Interviewer: The target is an ester cyclase from the Bacteroidota/Chlorobiota group: MMSSLSPSHTVHALFEALNAHDADRAARHVDPSYRGVDATRSALTVGRDAARDDIRAGLTAFPDAVFTVEQCVADPPYASVYWTMEATHETSFLSLPTTHRPVSVSGTGFFTVEADQIVHAVHLWNLAGLMRSAELLPGALGGGPPDE

The starting minibinder is: MSEELLKIIEELFELADEAFEAFAERVFSKPPKSIKDFIRLFQEFREFHEAVREASDVYLKFLDGKLDDDEITEKEERLKKRLQKLKAKFSSS

Co-folded model of the target and the binder:
């Protein structure tokens, strides 16, 4: 009968910090013992400082990124999220060539929250959709950037 | 030759994009209730994500001129096998 709003509250606060482009604020929602898995890249992030650095790198790569939480469902201590991001690809990210074109990315996250801080997360986001929405393949596979 | 490699990469990204949206729709409509449930769902799509990572790495090395002809042939064959396996898996699900 009683529900905890703590997991979904923490996740929404994280995304609000991302939309404020404030990596330090976002990191305050991450526990110092944090372990995060980016399943799309098979990458492990350990600790709050590493999480902050990952967030800062992403926000730097997409300085106009806007995240939308499309769905967030809490089942304490867990929360699941489906989000979308709209941005312009302005700087190098994951060694991808900068295209200066709009990109759209969708993703999912599964969070474990304790004491109002994220202790564990698994992220799975659509790298293939990113590559396709940035139009990196058709013209770029022909060698150089297309003519203006 | 290198044209075939790039076609395989494009097809892998197209298929993986479709597979991810199907995966996201399932997560969105019936969210996992535990880490075990999420891992089970993730394992169904893991081969797609691994294929995308490999294809991305190969593509970036190709753009940088870091692949010789023998390496292009090797990567082409390897990615073609991944693509064929994923096509069979995706159409049977």
């Amino acid at each position: 009968m009683m529900s905890s709003l703590s997991p979904s509250h923490t996740v929404h606060a994280l995304f609000e910090a991302l939309n404020a482009h404030d990596a330090d604020r976002a990191a305050r929602h991450v526990d110092p013992s944090y372990r995060g898995v980016d399943a799309t890249r098979s990458a492990l992030t350990v600790g709050r400082d590493a999480a902050r650095d990952d967030i800062r790198a992403g926000l730097t790569a997409f300085p106009d990124a806007v995240f939308t939480v499309e769905q967030c469902v809490a089942d304490p201590p867990y929360a699941s999220v489906y989000w979308t991001m709209e941005a312009t690809h302005e700087t190098s990210f994951l060694s991808l060539p900068t295209t200066h074109r709009p990109v759209s990315v969708s993703g999912t996250g599964f969070f474990t929250v304790e004491a109002d801080q994220i202790v564990h997360a698994v992220h799975l986001w659509n790298l293939a959709g990113l590559m396709r929405s940035a139009e990196l393949l058709p013209g770029a596979l022909g060698g150089g950037p297309p003519d203006e | 030759m290198s044209e075939e490699l790039l076609k395989i990469i494009e097809e892998l990204f197209e298929l993986a994009d479709e597979a991810f949206e199907a995966f996201a729709e399932r997560v969105f409509s019936k969210p996992p209730k535990s880490i075990k449930d999420f891992i089970r769902l993730f394992q169904e799509f893991r081969e797609f994500h691994e294929a995308v990572r490999e294809a991305s790495d190969v593509y970036l090395k190709f753009l940088d001129g870091k692949l010789d002809d023998d390496e292009i042939t090797e990567k082409e064959e390897r990615l073609k096998k991944r693509l064929q396996k994923l096509k069979a898996k995706f159409s049977s699900s």

Designer: Every structure and shift in binding here is a computed prediction, not a measurement.

Interviewer: How would binding shift if the binder took on F38→Q?

Designer: It would probably strengthen. In the binder's second helix, F38 rests against the target's F110 and V122. Glutamine keeps those contacts and adds hydrogen bonds to the target's T112 and H120, so its amide seems to suit the polar edge of this hydrophobic patch. This design becomes the parent sequence, on which changes build until another improves on it.

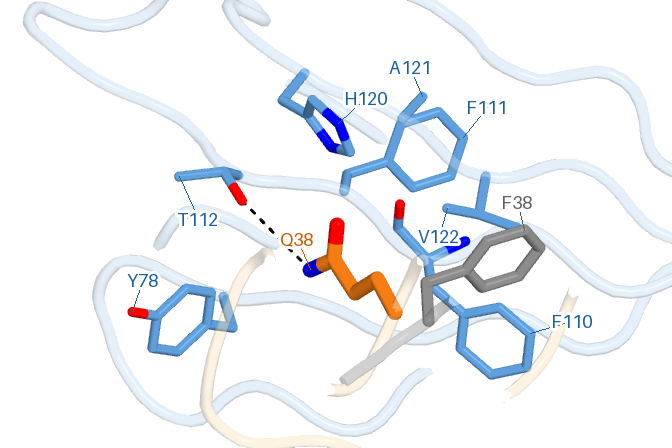
F38→Q near target F110, T112, H120 and V122, with the old binder laid onto the new pose, the old side chain gray, the new orange and target residues blue. These views use one predicted model apiece and draw its polar contacts as dashes; the text follows the consensus of the predictions, so the two can differ.

Interviewer: Is a design with both E21→I and F28→A a stronger or weaker binder than the parent sequence?

Designer: A weaker one, by prediction. Both sit in the first helix. Isoleucine forfeits E21's hydrogen bonds to target Y82, S106 and N126. F28 covers a strand surface including target Q71, V73, Y82 and F110, whereas alanine only grazes Q71. Either loss could matter, and neither change is kept.

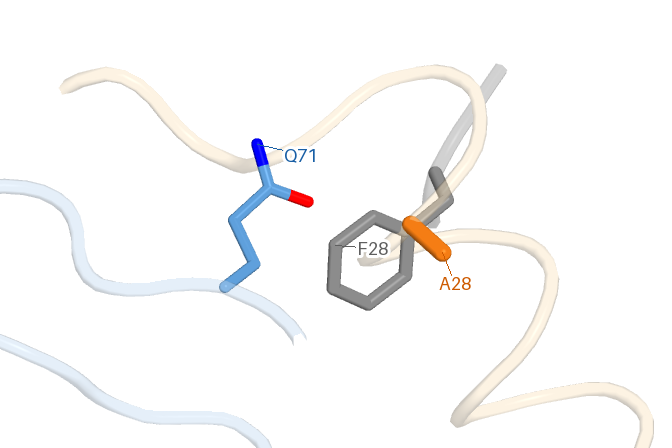
F28→A beside target Q71, with the old binder laid onto the new pose.

Interviewer: Would F28→Y bind better or worse than the parent sequence?

Designer: Worse, in the model. Tyrosine retains only the contact with target Q71. Its added hydroxyl may be hard to accommodate where the plain ring lies, so phenylalanine stays.

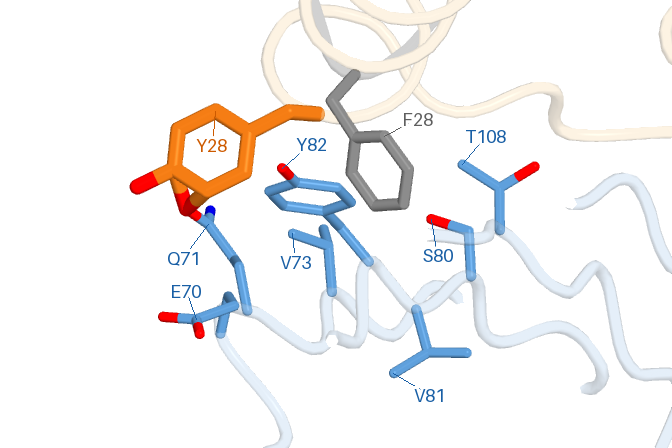
F28→Y among target Q71, V73, S80 and Y82.

Interviewer: What is your best estimate for F45→H: does it strengthen, weaken or preserve binding?

Designer: It strengthens it, by this estimate. F45, in the second helix, leans on target L124, while histidine finds no lasting partner. The binder's L41, F42 and H49 also lose some packing, so the contacts don't explain the gain. H45 joins the parent sequence.

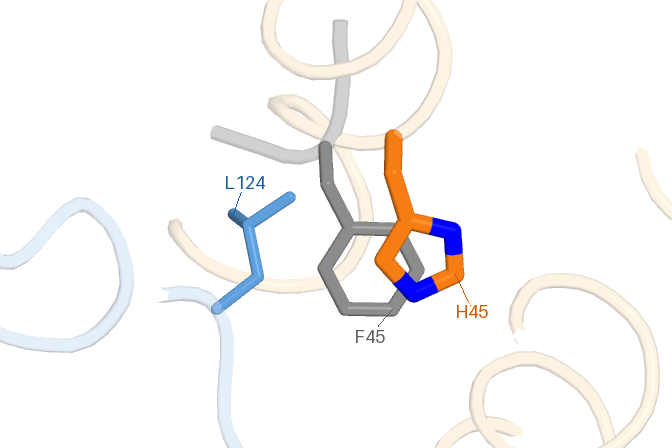
F45→H beside target L124.

Interviewer: True or false: V27→L strengthens binding.

Designer: False; predicted binding gets weaker. This first-helix residue trades target F110 for S80 and T108, and the binder's P31 loses target V73. The longer side chain may nudge the neighboring loop out of place. Valine stays.

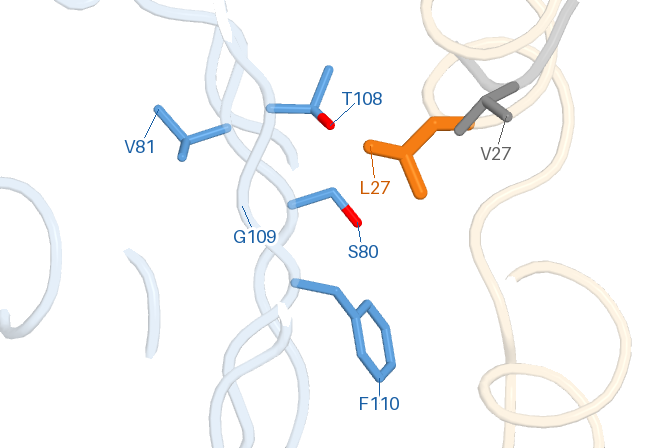
V27→L near target S80, T108 and F110.

Interviewer: Does K33→W impair binding?

Designer: No, it is predicted to stay intact. In the loop between the binder's helices, lysine only brushes target D75 and Y78, and tryptophan only brushes D75 and S80. The large ring apparently finds little to bury itself against, and it isn't kept.

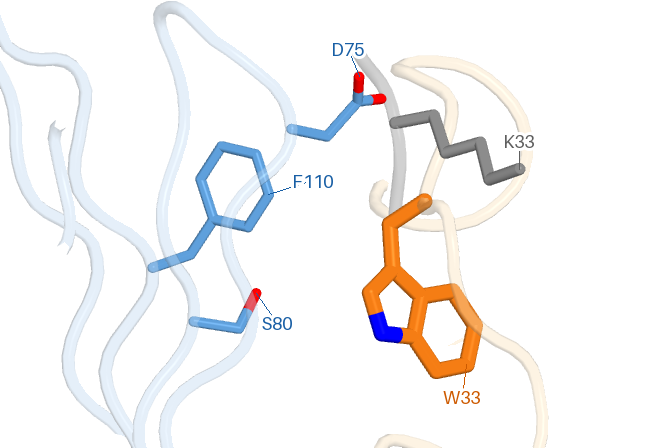
K33→W near target D75, S80 and F110.

Interviewer: What would happen to binding with V52→H?

Designer: It would likely weaken sharply. At this second-helix position, both residues touch target L127 and A128, although the binder's F13 loses target R132. The contacts say little about so large a drop, but a bigger, polar ring may fit poorly against these nonpolar side chains. Valine remains.

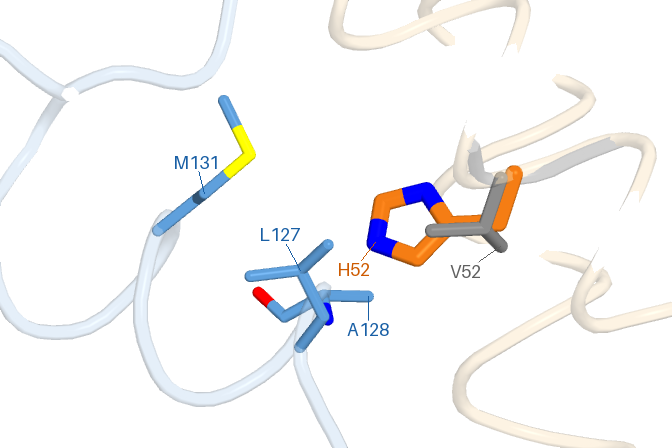
V52→H against target L127, A128 and M131.

Interviewer: Which better describes the I35→N design, stronger or weaker than the parent sequence?

Designer: Neither; it is expected to bind equivalently. Early in the second helix, I35 skims target Y78, T112 and H120. Asparagine makes a hydrogen bond to T112, but that may only repay the cost of shedding water. The parent sequence stands.

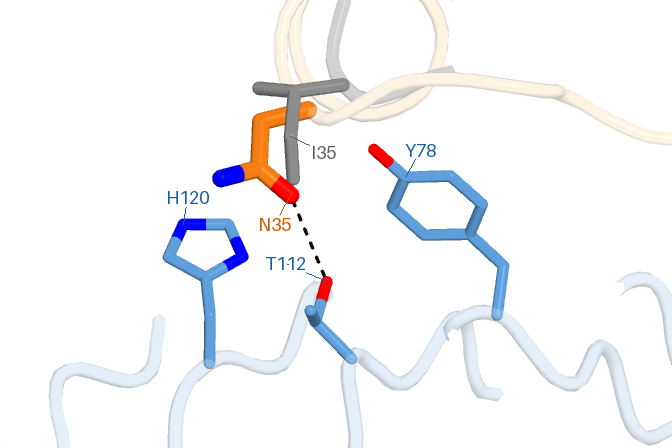
I35→N near target Y78, T112 and H120.

Interviewer: Would the binder do better or worse with F20→L?

Designer: Far worse, by prediction. From the first helix, F20 lies across target S106, G107, L124, W125 and N126. The leucine design cannot be placed reliably on the target, so its contacts are unknown. The broad, flat ring is plausibly an anchor, and it stays.

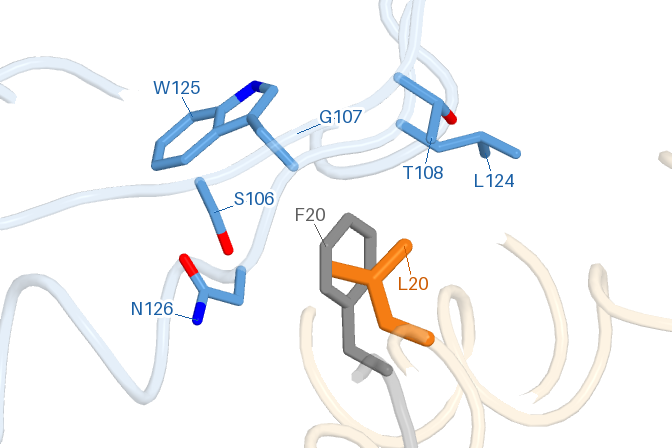
F20→L with target S106, G107, L124, W125 and N126.

Interviewer: Do you estimate that L60→S strengthens, weakens or preserves binding?

Designer: Strengthens, as modelled. L60, in the second helix, contacts target L96, while serine hardly reaches S95. Farther away, binder F23 gains target F110, and binder Q38 gains hydrogen bonds to target H120 and the F111 backbone, though binder H49 loses target L124. A smaller residue here may let the binder settle better elsewhere. S60 is carried forward.

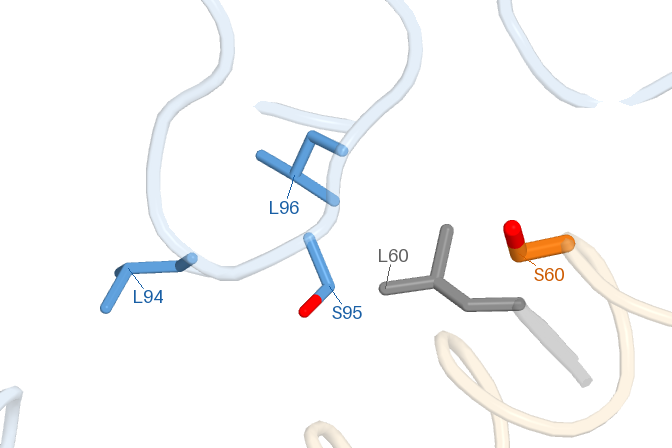
L60→S beside target L94, S95 and L96.

Interviewer: True or false: F28→N improves binding.

Designer: False; it is expected to weaken. Asparagine keeps target Q71 and Y82, and its backbone hydrogen-bonds to Q71, but it gives up V73, S80, V81 and F110. A short polar residue seems a poor substitute for broad nonpolar coverage, and the change is dropped.

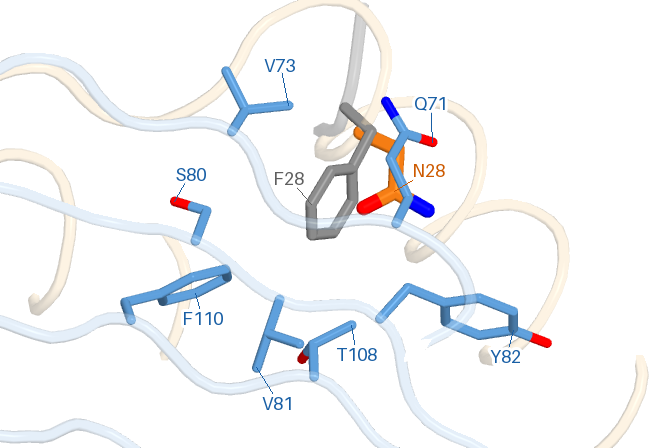
F28→N among target Q71, V73, Y82 and F110.

Interviewer: Does K33→L harm binding?

Designer: No, modelled binding is about the same. The loop lysine's faint contacts with target D75 and Y78 disappear, and leucine makes no stable ones. As with tryptophan, a more hydrophobic side chain seems to offer nothing here, so lysine stays.

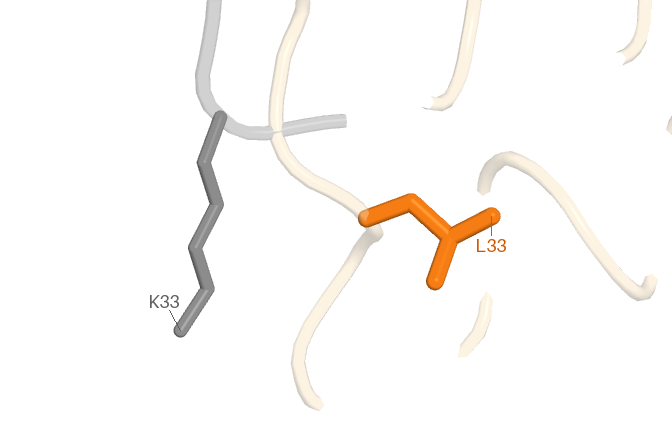
K33→L, with the old binder laid onto the new pose and no target residue close enough to draw.

Interviewer: How would binding respond to F28→M together with F48→Y?

Designer: It would probably strengthen. Methionine loses target F110 but holds Q71, V73, S80, V81 and Y82, perhaps because a flexible nonpolar chain can mold to that surface. Position 48, in the second helix, has no persistent target contact before or after. Neither change can be credited alone, and both enter the parent sequence.

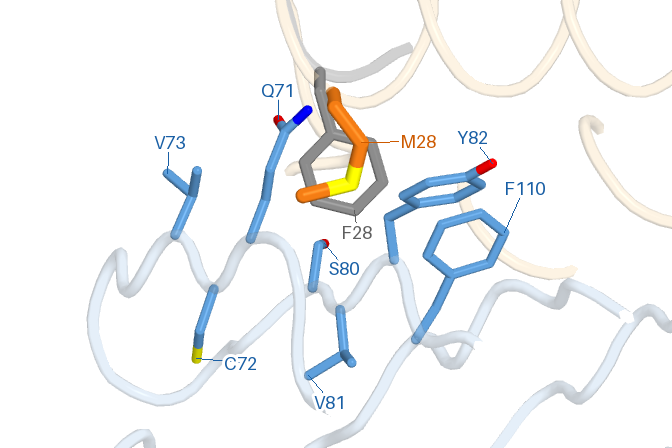
F28→M among target Q71, V73, S80, V81 and Y82.

Interviewer: Does P31→I make a stronger binder or a weaker one?

Designer: A much weaker one, in the prediction. Isoleucine keeps this loop residue's contact with target V73 and adds D75. However, binder F13 and E14 lose target R132, and binder D17 loses target G129. Proline's rigidity may hold the loop in a shape that seats the first helix, and it stays.

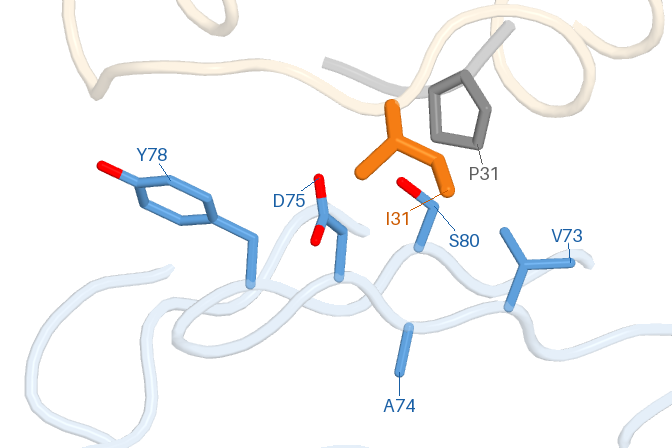
P31→I near target V73 and D75.

Interviewer: Would E10→D bind better or worse than the parent sequence?

Designer: Neither; the prediction is about the same. This first-helix residue shifts its contact from target P138 to neighboring G139. Either length of acidic side chain seems acceptable, and glutamate remains.

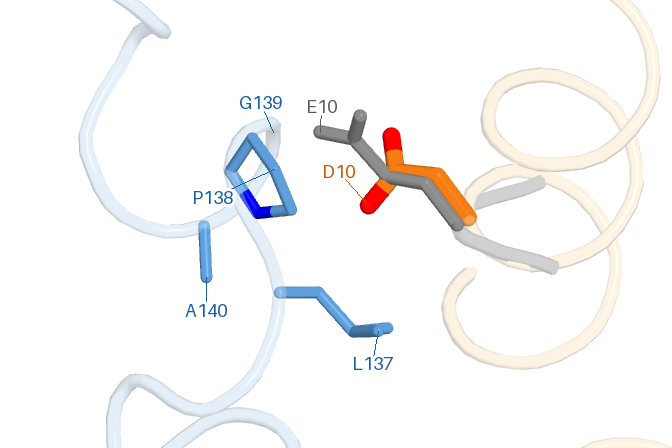
E10→D beside target P138 and G139.

Interviewer: Would you expect L63→M to strengthen, weaken or preserve binding?

Designer: Preserve it, by this estimate. In the second helix, leucine just reaches target L141, and methionine just reaches P138. Such glancing contacts probably contribute little, and the change isn't kept.

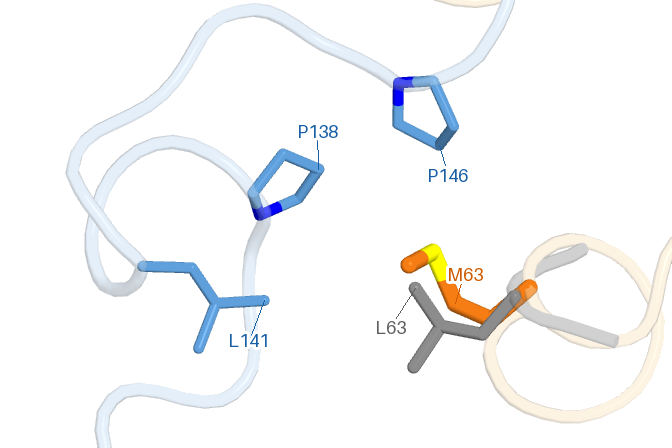
L63→M near target P138, L141 and P146.

Interviewer: True or false: S34→T strengthens binding.

Designer: False; computed binding is essentially unchanged. Both loop residues only graze target Y78, so the extra methyl seems to add little. Binder Q38 loses its bond to the target's F111 backbone without evident cost. Serine stays.

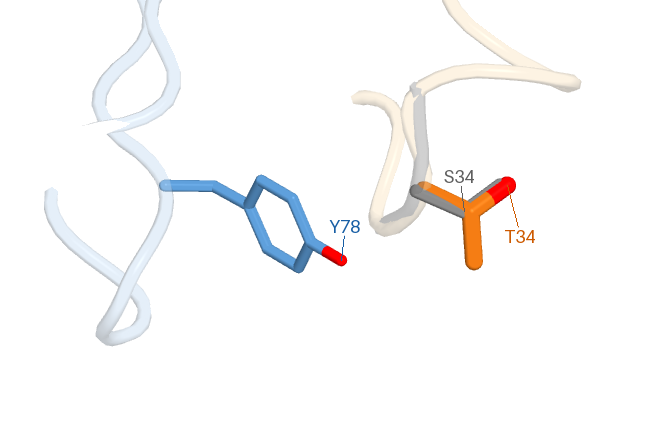
S34→T beside target Y78.

Interviewer: Does F42→L impair binding?

Designer: No, it is expected to hold. From the second helix, leucine meets target V37, A39, V122 and L124, just as phenylalanine does, which suggests this patch doesn't require an aromatic ring. Binder Q38 loses its bonds to target F111 and H120, yet the design comes out level. The parent sequence keeps F42.

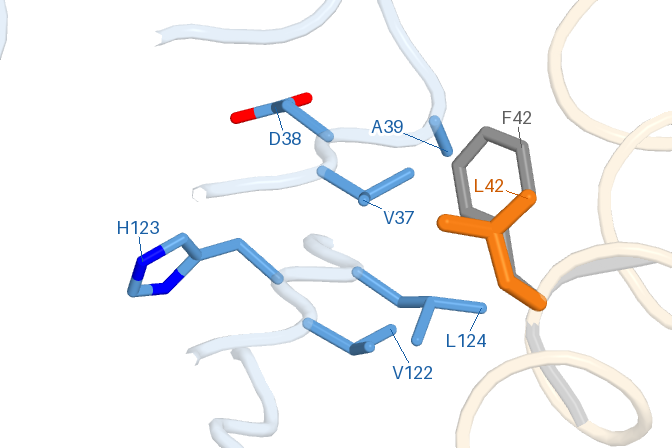
F42→L against target V37, A39, V122 and L124.

Interviewer: Which design is best overall?

Designer: The one combining F38→Q, F45→H, L60→S, F28→M and F48→Y, which is predicted to bind far better than the start, with a confidently modelled interface: MSEELLKIIEELFELADEAFEAFAERVMSKPPKSIKDQIRLFQEHREYHEAVREASDVYSKFLDGKLDDDEITEKEERLKKRLQKLKAKFSSS

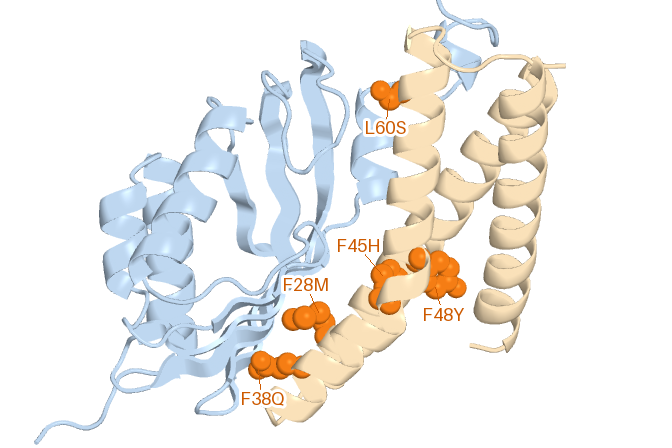
The final complex, with the target pale blue, the binder pale orange and side chains that differ from the start as orange spheres.

Interviewer: What does this target want from a binder?

Designer: The predictions favor nonpolar coverage of the target's strands, with an aromatic ring at binder position 20 and methionine or phenylalanine at 28. At 42, leucine serves as well as phenylalanine. They also favor compact valines at 27 and 52, proline at 31, and glutamine at 38, within reach of target T112 and H120. The binder's D17 forms a salt bridge with target R132, and its E21 bonds to target Y82, S106 and N126, though neither is tested alone.

Binder H45 and S60 are preferred despite making less contact, while the changes at 10, 33, 34, 35 and 63 make little difference. The predictions argue against tyrosine or asparagine at 28, leucine at 27, and isoleucine at 21 paired with alanine at 28, and most strongly against leucine at 20, isoleucine at 31 and histidine at 52.